Q: The target is the oxalurate catabolism protein HpxZ: MQVNQADAWASLNQAFERYEAALVSNDLAVLDELFWQSPHTVRYGPTEHLYGTQQIQVFRQQRPSTGLQRRICERSLTSFGTDAAVAHMVFHRDGVQRAGRQTQTWMRLDGQWRIVSAHVSWGDL

The starting minibinder is: MSKEEIIRKQVKILAENFFKAKNEIQIENALKYAMENLEDAGVIGESPELERRILRLLLKLFKNGPSISKEKLIEKIYKMVKKEYEEQERRR

Structure prediction before any mutation:
């Protein structure tokens, strides 16, 4: 299993950037596309535990549509072979004092990168 | 930033989300986030009565179609939050 194989990493980076752009614009269709459509998909946030595509979609519909801009301060994308990857980031959001941290687990499913698990937490003040 | 500047920033974000909200749940969540951010910044402590009063105002405006400008809404909410901040400062 090769770590950061060039083609795999480049396609992962494109998917990561596409997700980030969709998050900032609150493009729910693209966000849903990039998340694995499955009852096994998991997203943990600072105050929520979301199991499966339906709960994640409801959460996105209930989240305010603005204020989602974030400034990524640190980033680490690591691919394992051609079909698995992890993204880590530290970010700041306007109006939020704590730094945010996110881990995204990506899998290449049917030739497309999808987030199969995500975790967001706030750092210390 | 001064605490008053932090209040104004949070109230501006809340007002922007209010005018873009498509449903009442988005308004409730925008307010919850603003209150949490003010608490995290040490500006105010837990203020459930304040939150309920702001929510009642916002939901009334949402249901009736807002006739208030963004700037006037910001000022109205800012005064409500600043009053709570000043009251809590007197209790410290």
């Amino acid at each position: 299993m090769q770590v950061n194989q060039a083609d795999a990493w480049a396609s992962l980076n494109q998917a990561f950037e596409r997700y980030e752009a969709a998050l900032v614009s609150n493009d729910l269709a693209v966000l849903d596309e990039l998340f694995w459509q499955s009852p096994h998909t998991v997203r943990y946030g600072p105050t929520e535990h979301l199991y499966g595509t339906q709960q994640i979609q409801v959460f996105r519909q209930q989240r305010p549509s603005t204020g989602l801009q974030r400034r990524i301060c640190e980033r680490s994308l690591t691919s394992f072979g051609t079909d698995a990857a992890v993204a880590h980031m530290v970010f700041h959001r306007d109006g939020v004092q704590r730094a945010g941290r996110q881990t995204q687990t990506w899998m290449r499913l049917d030739g497309q990168w999808r987030i199969v698990s995500a975790h967001v937490s706030w750092g210390d003040l | 930033m001064s605490k008053e500047e932090i209040i104004r920033k949070q109230v501006k974000i809340l007002a922007e989300n209010f005018f873009k909200a498509k449903n009442e749940i988005q308004i409730e969540n925008a307010l919850k986030y603003a209150m949490e951010n003010l608490e995290d910044a040490g500006v105010i402590g837990e203020s459930p009565e304040l939150e309920r009063r702001i929510l009642r105002l916002l939901l009334k405006l949402f249901k009736n179609g807002p006739s208030i400008s963004k700037e006037k809404l910001i000022e109205k909410i800012y005064k409500m939050v600043k009053k709570e901040y000043e009251e809590q400062e007197r209790r410290r």

A: All structures and binding effects here come from computation, with none measured.

Q: With A to L at binder position 41, is the candidate predicted to bind more tightly than the starting sequence?

A: No, far less tightly. A41, in helix 2, only grazes target Q97, and with leucine the complex cannot be modelled reliably. There may be little room for a larger side chain.

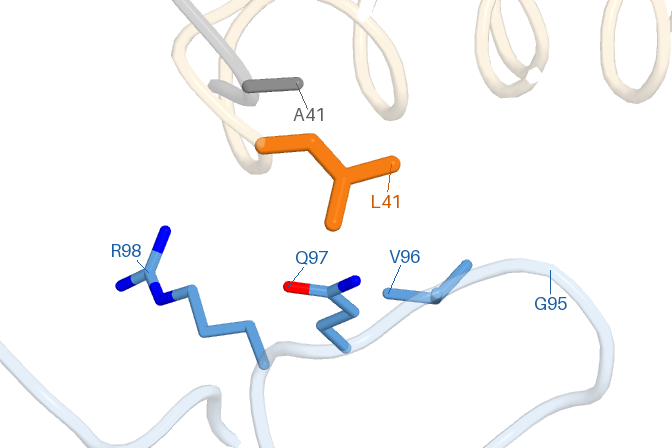
A to L at position 41 near target G95, V96, Q97 and R98, with the old side chain gray, the new one orange and the target blue. These views use one predicted model apiece and draw its polar contacts as dashes; the description keeps to bonds found in a majority of the models.

Q: For Q to D at position 10, is predicted binding stronger or weaker?

A: Much weaker. Q10, in helix 1, hydrogen bonds to the backbone of target G95. Aspartate leaves the binding mode uncertain, perhaps because it cannot donate a hydrogen bond as an amide can.

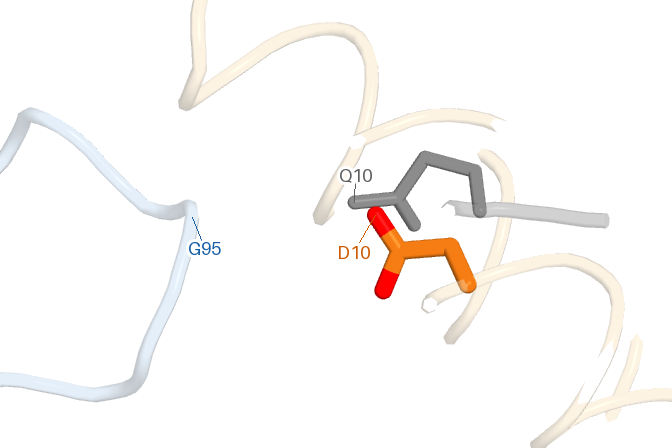
Q to D at position 10, with target G95.

Q: Is the binder improved by Y to F at position 33?

A: It appears not; predicted binding worsens sharply. Y33, in helix 2, rests against target P64. Phenylalanine keeps the ring but yields no trustworthy complex, and that contact alone does not explain why losing the hydroxyl matters.

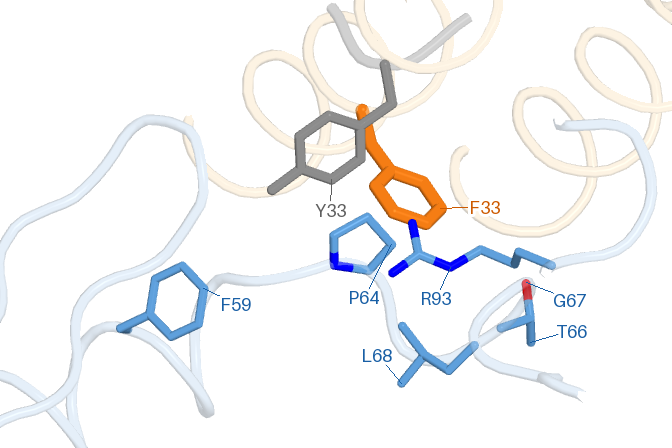
Y to F at position 33, with target residues including F59, P64 and L68.

Q: Does N to H at position 29 give tighter modelled binding?

A: No, far looser. N29, in helix 2, hydrogen bonds to the backbone of target Q62 and touches P64. With histidine no clear placement emerges, so a ring may fit poorly where the small amide sits.

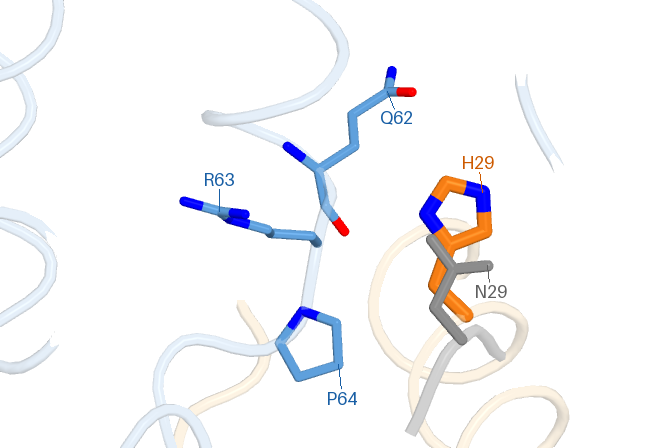
N to H at position 29, with target Q62, R63 and P64.

Q: Stronger or weaker in the prediction: D to F at position 40?

A: Weaker. D40, in helix 2, forms a salt bridge with target R98. Phenylalanine has no charge to pair with the arginine, which plausibly explains why the modelled complex becomes unreliable.

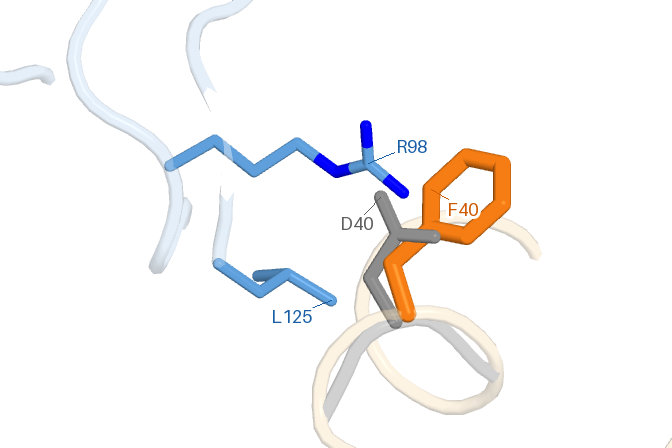
D to F at position 40, laid onto the earlier design's pose, with target R98 and L125.

Q: Does Q to N at position 10 improve the binder?

A: It appears so in the prediction. Asparagine keeps the hydrogen bond to the backbone of target G95 and also nestles against that residue. Glycine leaves its backbone exposed, and the shorter amide may fit it more snugly. This candidate becomes the parent sequence.

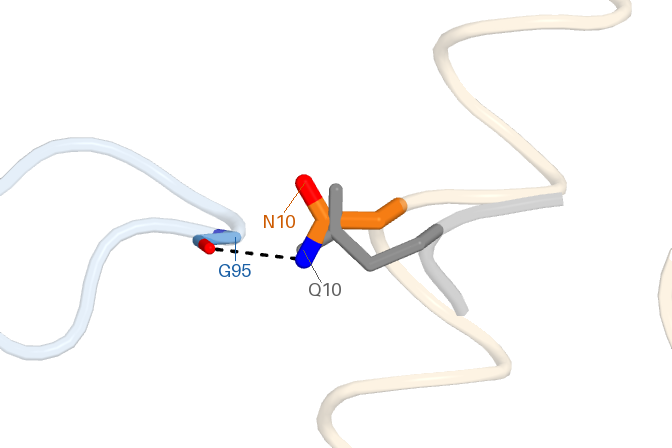
Q to N at position 10, with target G95.

Q: With K to M at position 9, is binding expected to be tighter than for the parent sequence?

A: No, about as tight. K9, in helix 1, has a salt bridge with target D94, whereas methionine lies against D94 and G95. The packing seems to offset the lost charge pair. The parent sequence keeps K9.

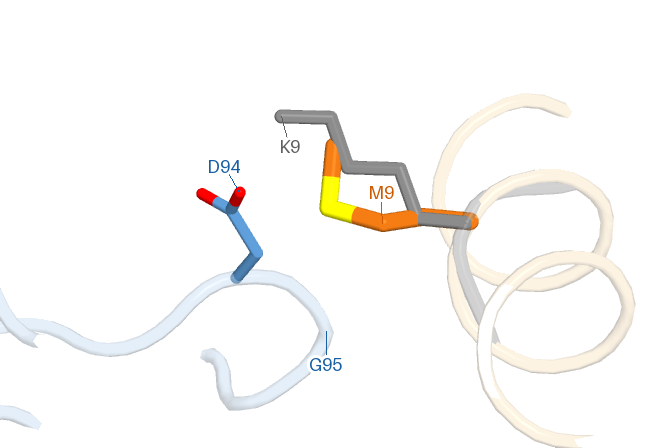
K to M at position 9, with target D94 and G95.

Q: Which word fits predicted binding after N to Q at position 17, stronger or weaker?

A: Stronger. N17, in helix 1, touches target P64 and T66 and hydrogen bonds to T66 and the backbones of S65 and T66. Glutamine retains only the P64 contact and the T66 backbone bond.

Elsewhere, binder K9 trades its D94 salt bridge for contact with G95, N37 meets V96, and Q26 gains contact with P64 as N29 loses it. The longer side chain may let the whole binder settle better. Q17 joins the parent sequence.

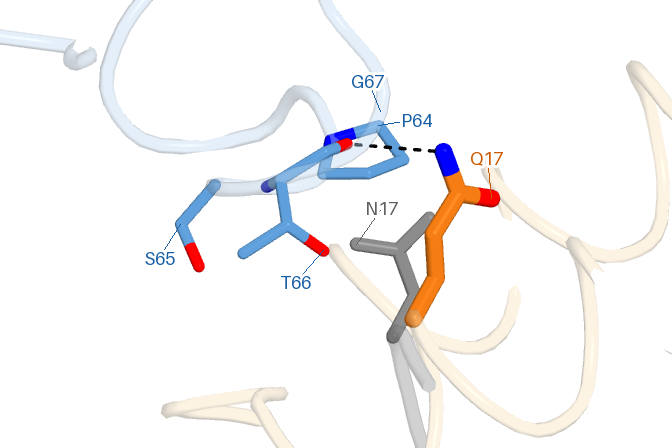
N to Q at position 17, with target P64, S65, T66 and G67.

Q: Is I to L at position 25 an improvement?

A: It appears not; modelled binding worsens greatly. Both side chains lie against target Q62 from helix 2, so the contacts do not account for the drop.

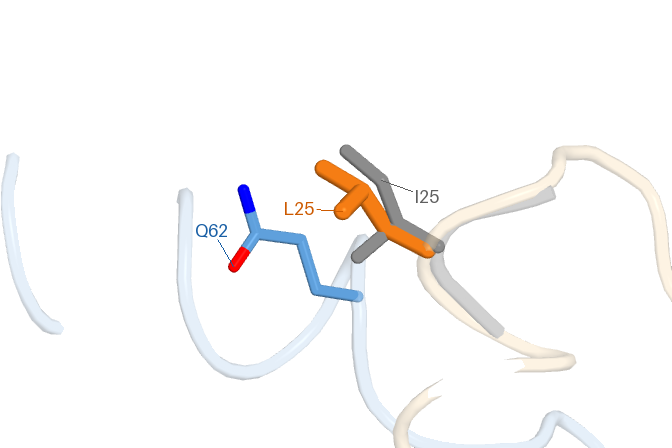
I to L at position 25, with target Q62.

Q: Is the candidate with E to N at position 16 predicted to hold the target more tightly?

A: No, much less tightly. E16, in helix 1, only brushes target T66, yet asparagine leaves the docking uncertain. So faint a contact explains little, though asparagine's lower tendency to form helices could contribute.

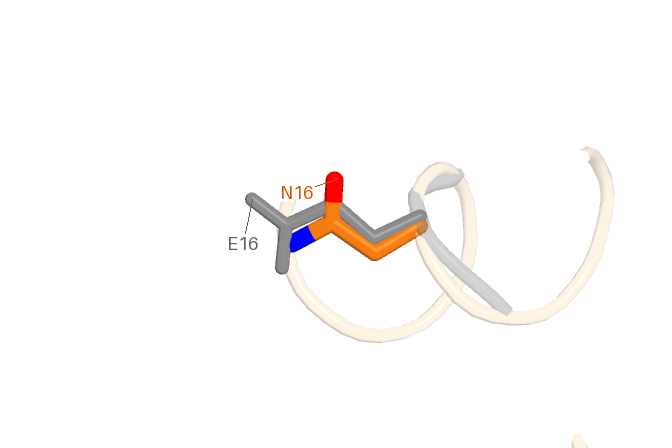
E to N at position 16, laid onto the earlier design's pose, with no target residue close enough to draw.

Q: And Y to V at position 33: stronger or weaker computed binding?

A: Far weaker. The tyrosine ring that meets target P64 is gone, and no dependable complex is found. Valine is probably too short to replace it, although phenylalanine shows that a ring alone is insufficient.

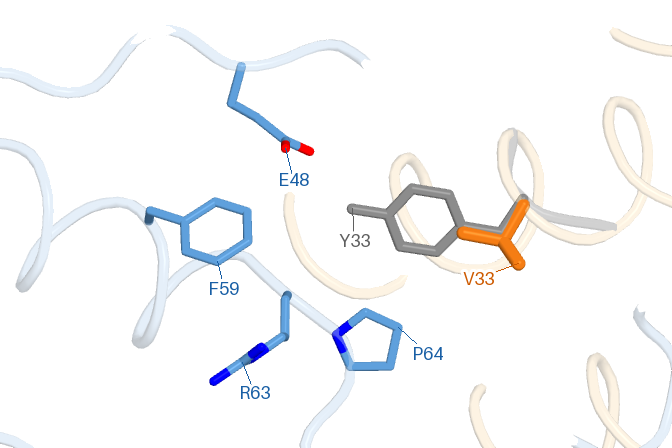
Y to V at position 33, laid onto the earlier design's pose, with target E48, F59, R63 and P64.

Q: Does Q to D at position 17 make a better binder?

A: It appears not; predicted binding falls steeply. Aspartate keeps glutamine's contact with target P64 and its T66 backbone bond, and adds packing and another hydrogen bond with T66. Binder E16 also gains contact with T66, while K20 loses it. Since the similarly sized asparagine makes much the same contacts, burying a charge may be costly here.

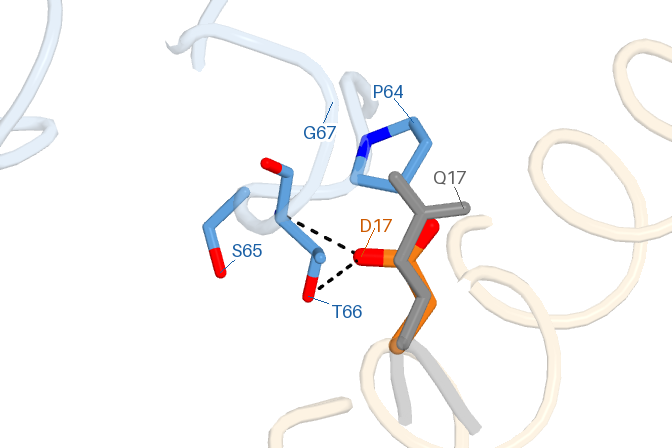
Q to D at position 17, with target P64, S65, T66 and G67.

Q: Does Q to P at position 17 tighten modelled binding?

A: No, it loosens it greatly, and the binder has no well-defined placement. Proline cannot reproduce glutamine's hydrogen bond to the backbone of target T66, and it probably distorts helix 1.

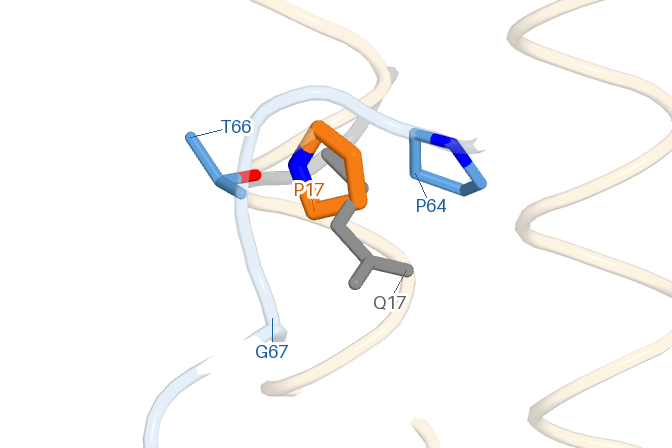
Q to P at position 17, with target P64, T66 and G67.

Q: Take E to K at position 16 together with Q to K at position 17. Is expected binding stronger or weaker?

A: Much weaker. The parent sequence meets target P64 and T66 through Q17, with E16 at the margin, but the double mutant gives no credible complex. Added positive charge may suit this uncharged stretch poorly, though neither mutation can be blamed individually.

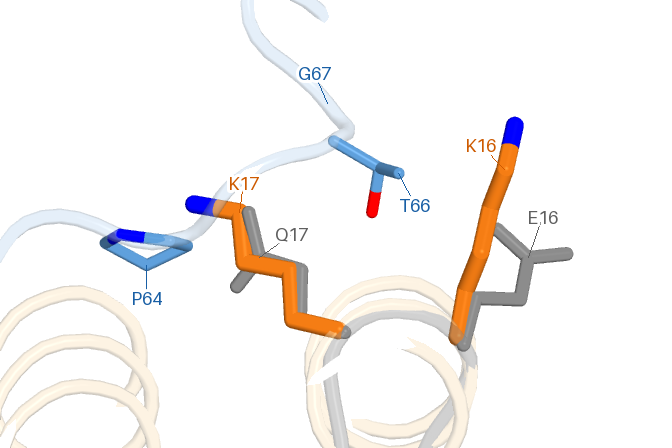
E to K at position 16 and Q to K at position 17, laid onto the earlier design's pose, with target P64, T66 and G67.

Q: Is the binder improved by Y to W at position 33?

A: It appears so; modelled binding strengthens. Tyrosine contacts only target P64, while tryptophan spans R63, P64 and L68. Binder Q26 loses its R63 backbone bond and P64 contact, but the broader ring seems to more than compensate. Like tyrosine, and unlike phenylalanine or valine, tryptophan also has a polar group, though no hydrogen bond from it is seen. W33 is carried forward.

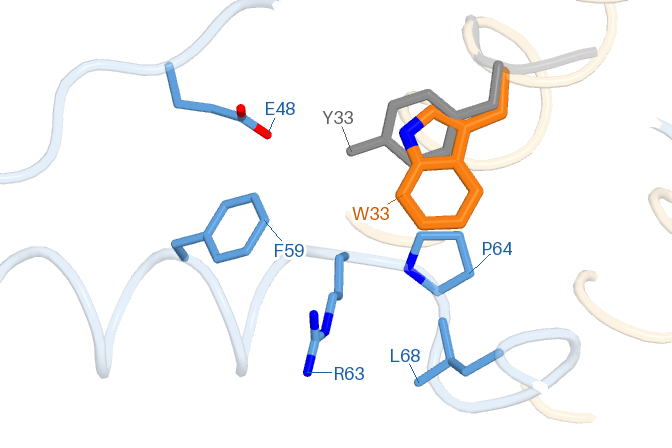
Y to W at position 33, with target residues including R63, P64 and L68.

Q: With K to L at position 9 and I to H at position 25, is predicted binding tighter than for the parent sequence?

A: Yes, tighter. L9 touches target G95 as lysine did, and H25 touches Q62 as isoleucine did. The gains lie nearby: binder N23 hydrogen bonds to the backbone of Q61, while Q26 forms a backbone-to-backbone bond with Q62 and contacts R63. The start of helix 2 may sit better, but neither mutation is tried alone, so the credit cannot be divided. Both enter the parent sequence.

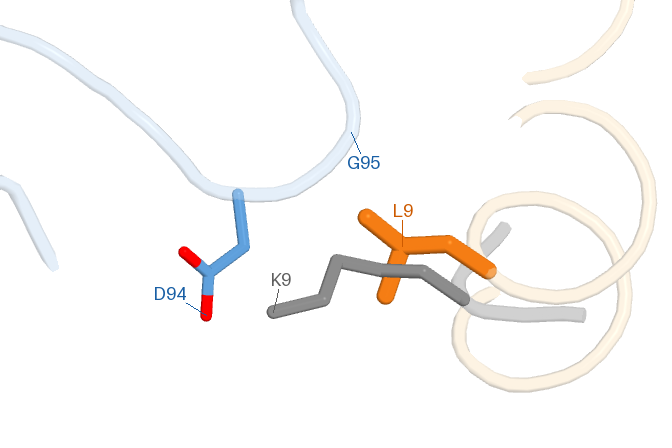
K to L at position 9, with target D94 and G95.

Q: For A to H at position 41, is computed binding stronger or weaker?

A: Far weaker. A41 now sits against target Q97, and histidine leaves the complex poorly defined. Together with the leucine result, this suggests the site needs a small side chain.

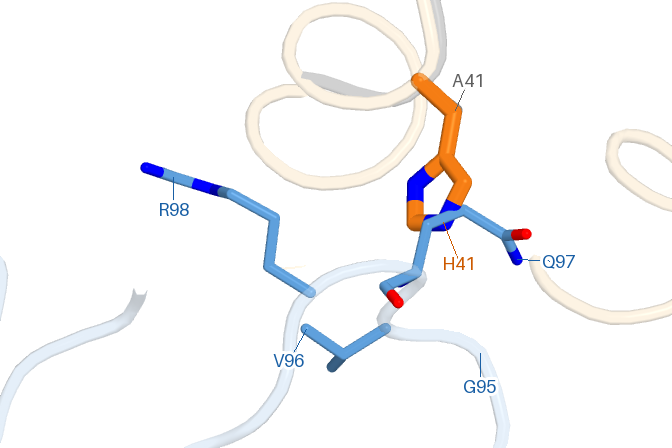
A to H at position 41, laid onto the earlier design's pose, with target G95, V96, Q97 and R98.

Q: Which design is best overall?

A: The one carrying K to L at position 9, Q to N at 10, N to Q at 17, I to H at 25 and Y to W at 33. It is predicted to bind far better than the start, with a confidently modelled interface.

Its sequence is: MSKEEIIRLNVKILAEQFFKAKNEHQIENALKWAMENLEDAGVIGESPELERRILRLLLKLFKNGPSISKEKLIEKIYKMVKKEYEEQERRR

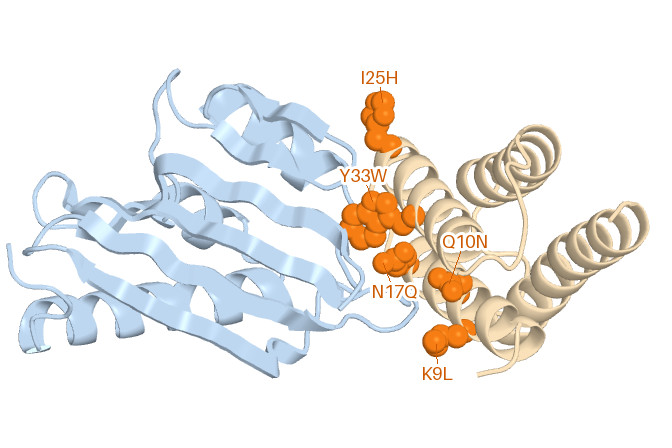
The final complex, with the target pale blue, the binder pale orange and side chains that differ from the start as orange spheres.

Q: What does this target want from a binder?

A: The predictions favor gripping two stretches, target Q61 to L68 and D94 to R98, with amides that hydrogen bond to exposed backbone. On the first, binder Q17 bonds to T66, N23 and Q26 to Q61, and N29 to Q62, while a broad tryptophan at 33 covers R63, P64 and L68. On the second, they favor a short amide at 10 against G95, an acid at 40 for R98 and a small residue at 41 beside Q97. Position 9 needs no salt bridge, and leucine there is favored in combination with histidine at 25.

The predictions disfavor aspartate at 10 or 17, proline at 17, asparagine at 16, paired lysines at 16 and 17, leucine at 25, histidine at 29, phenylalanine or valine at 33, phenylalanine at 40 and bulk at 41.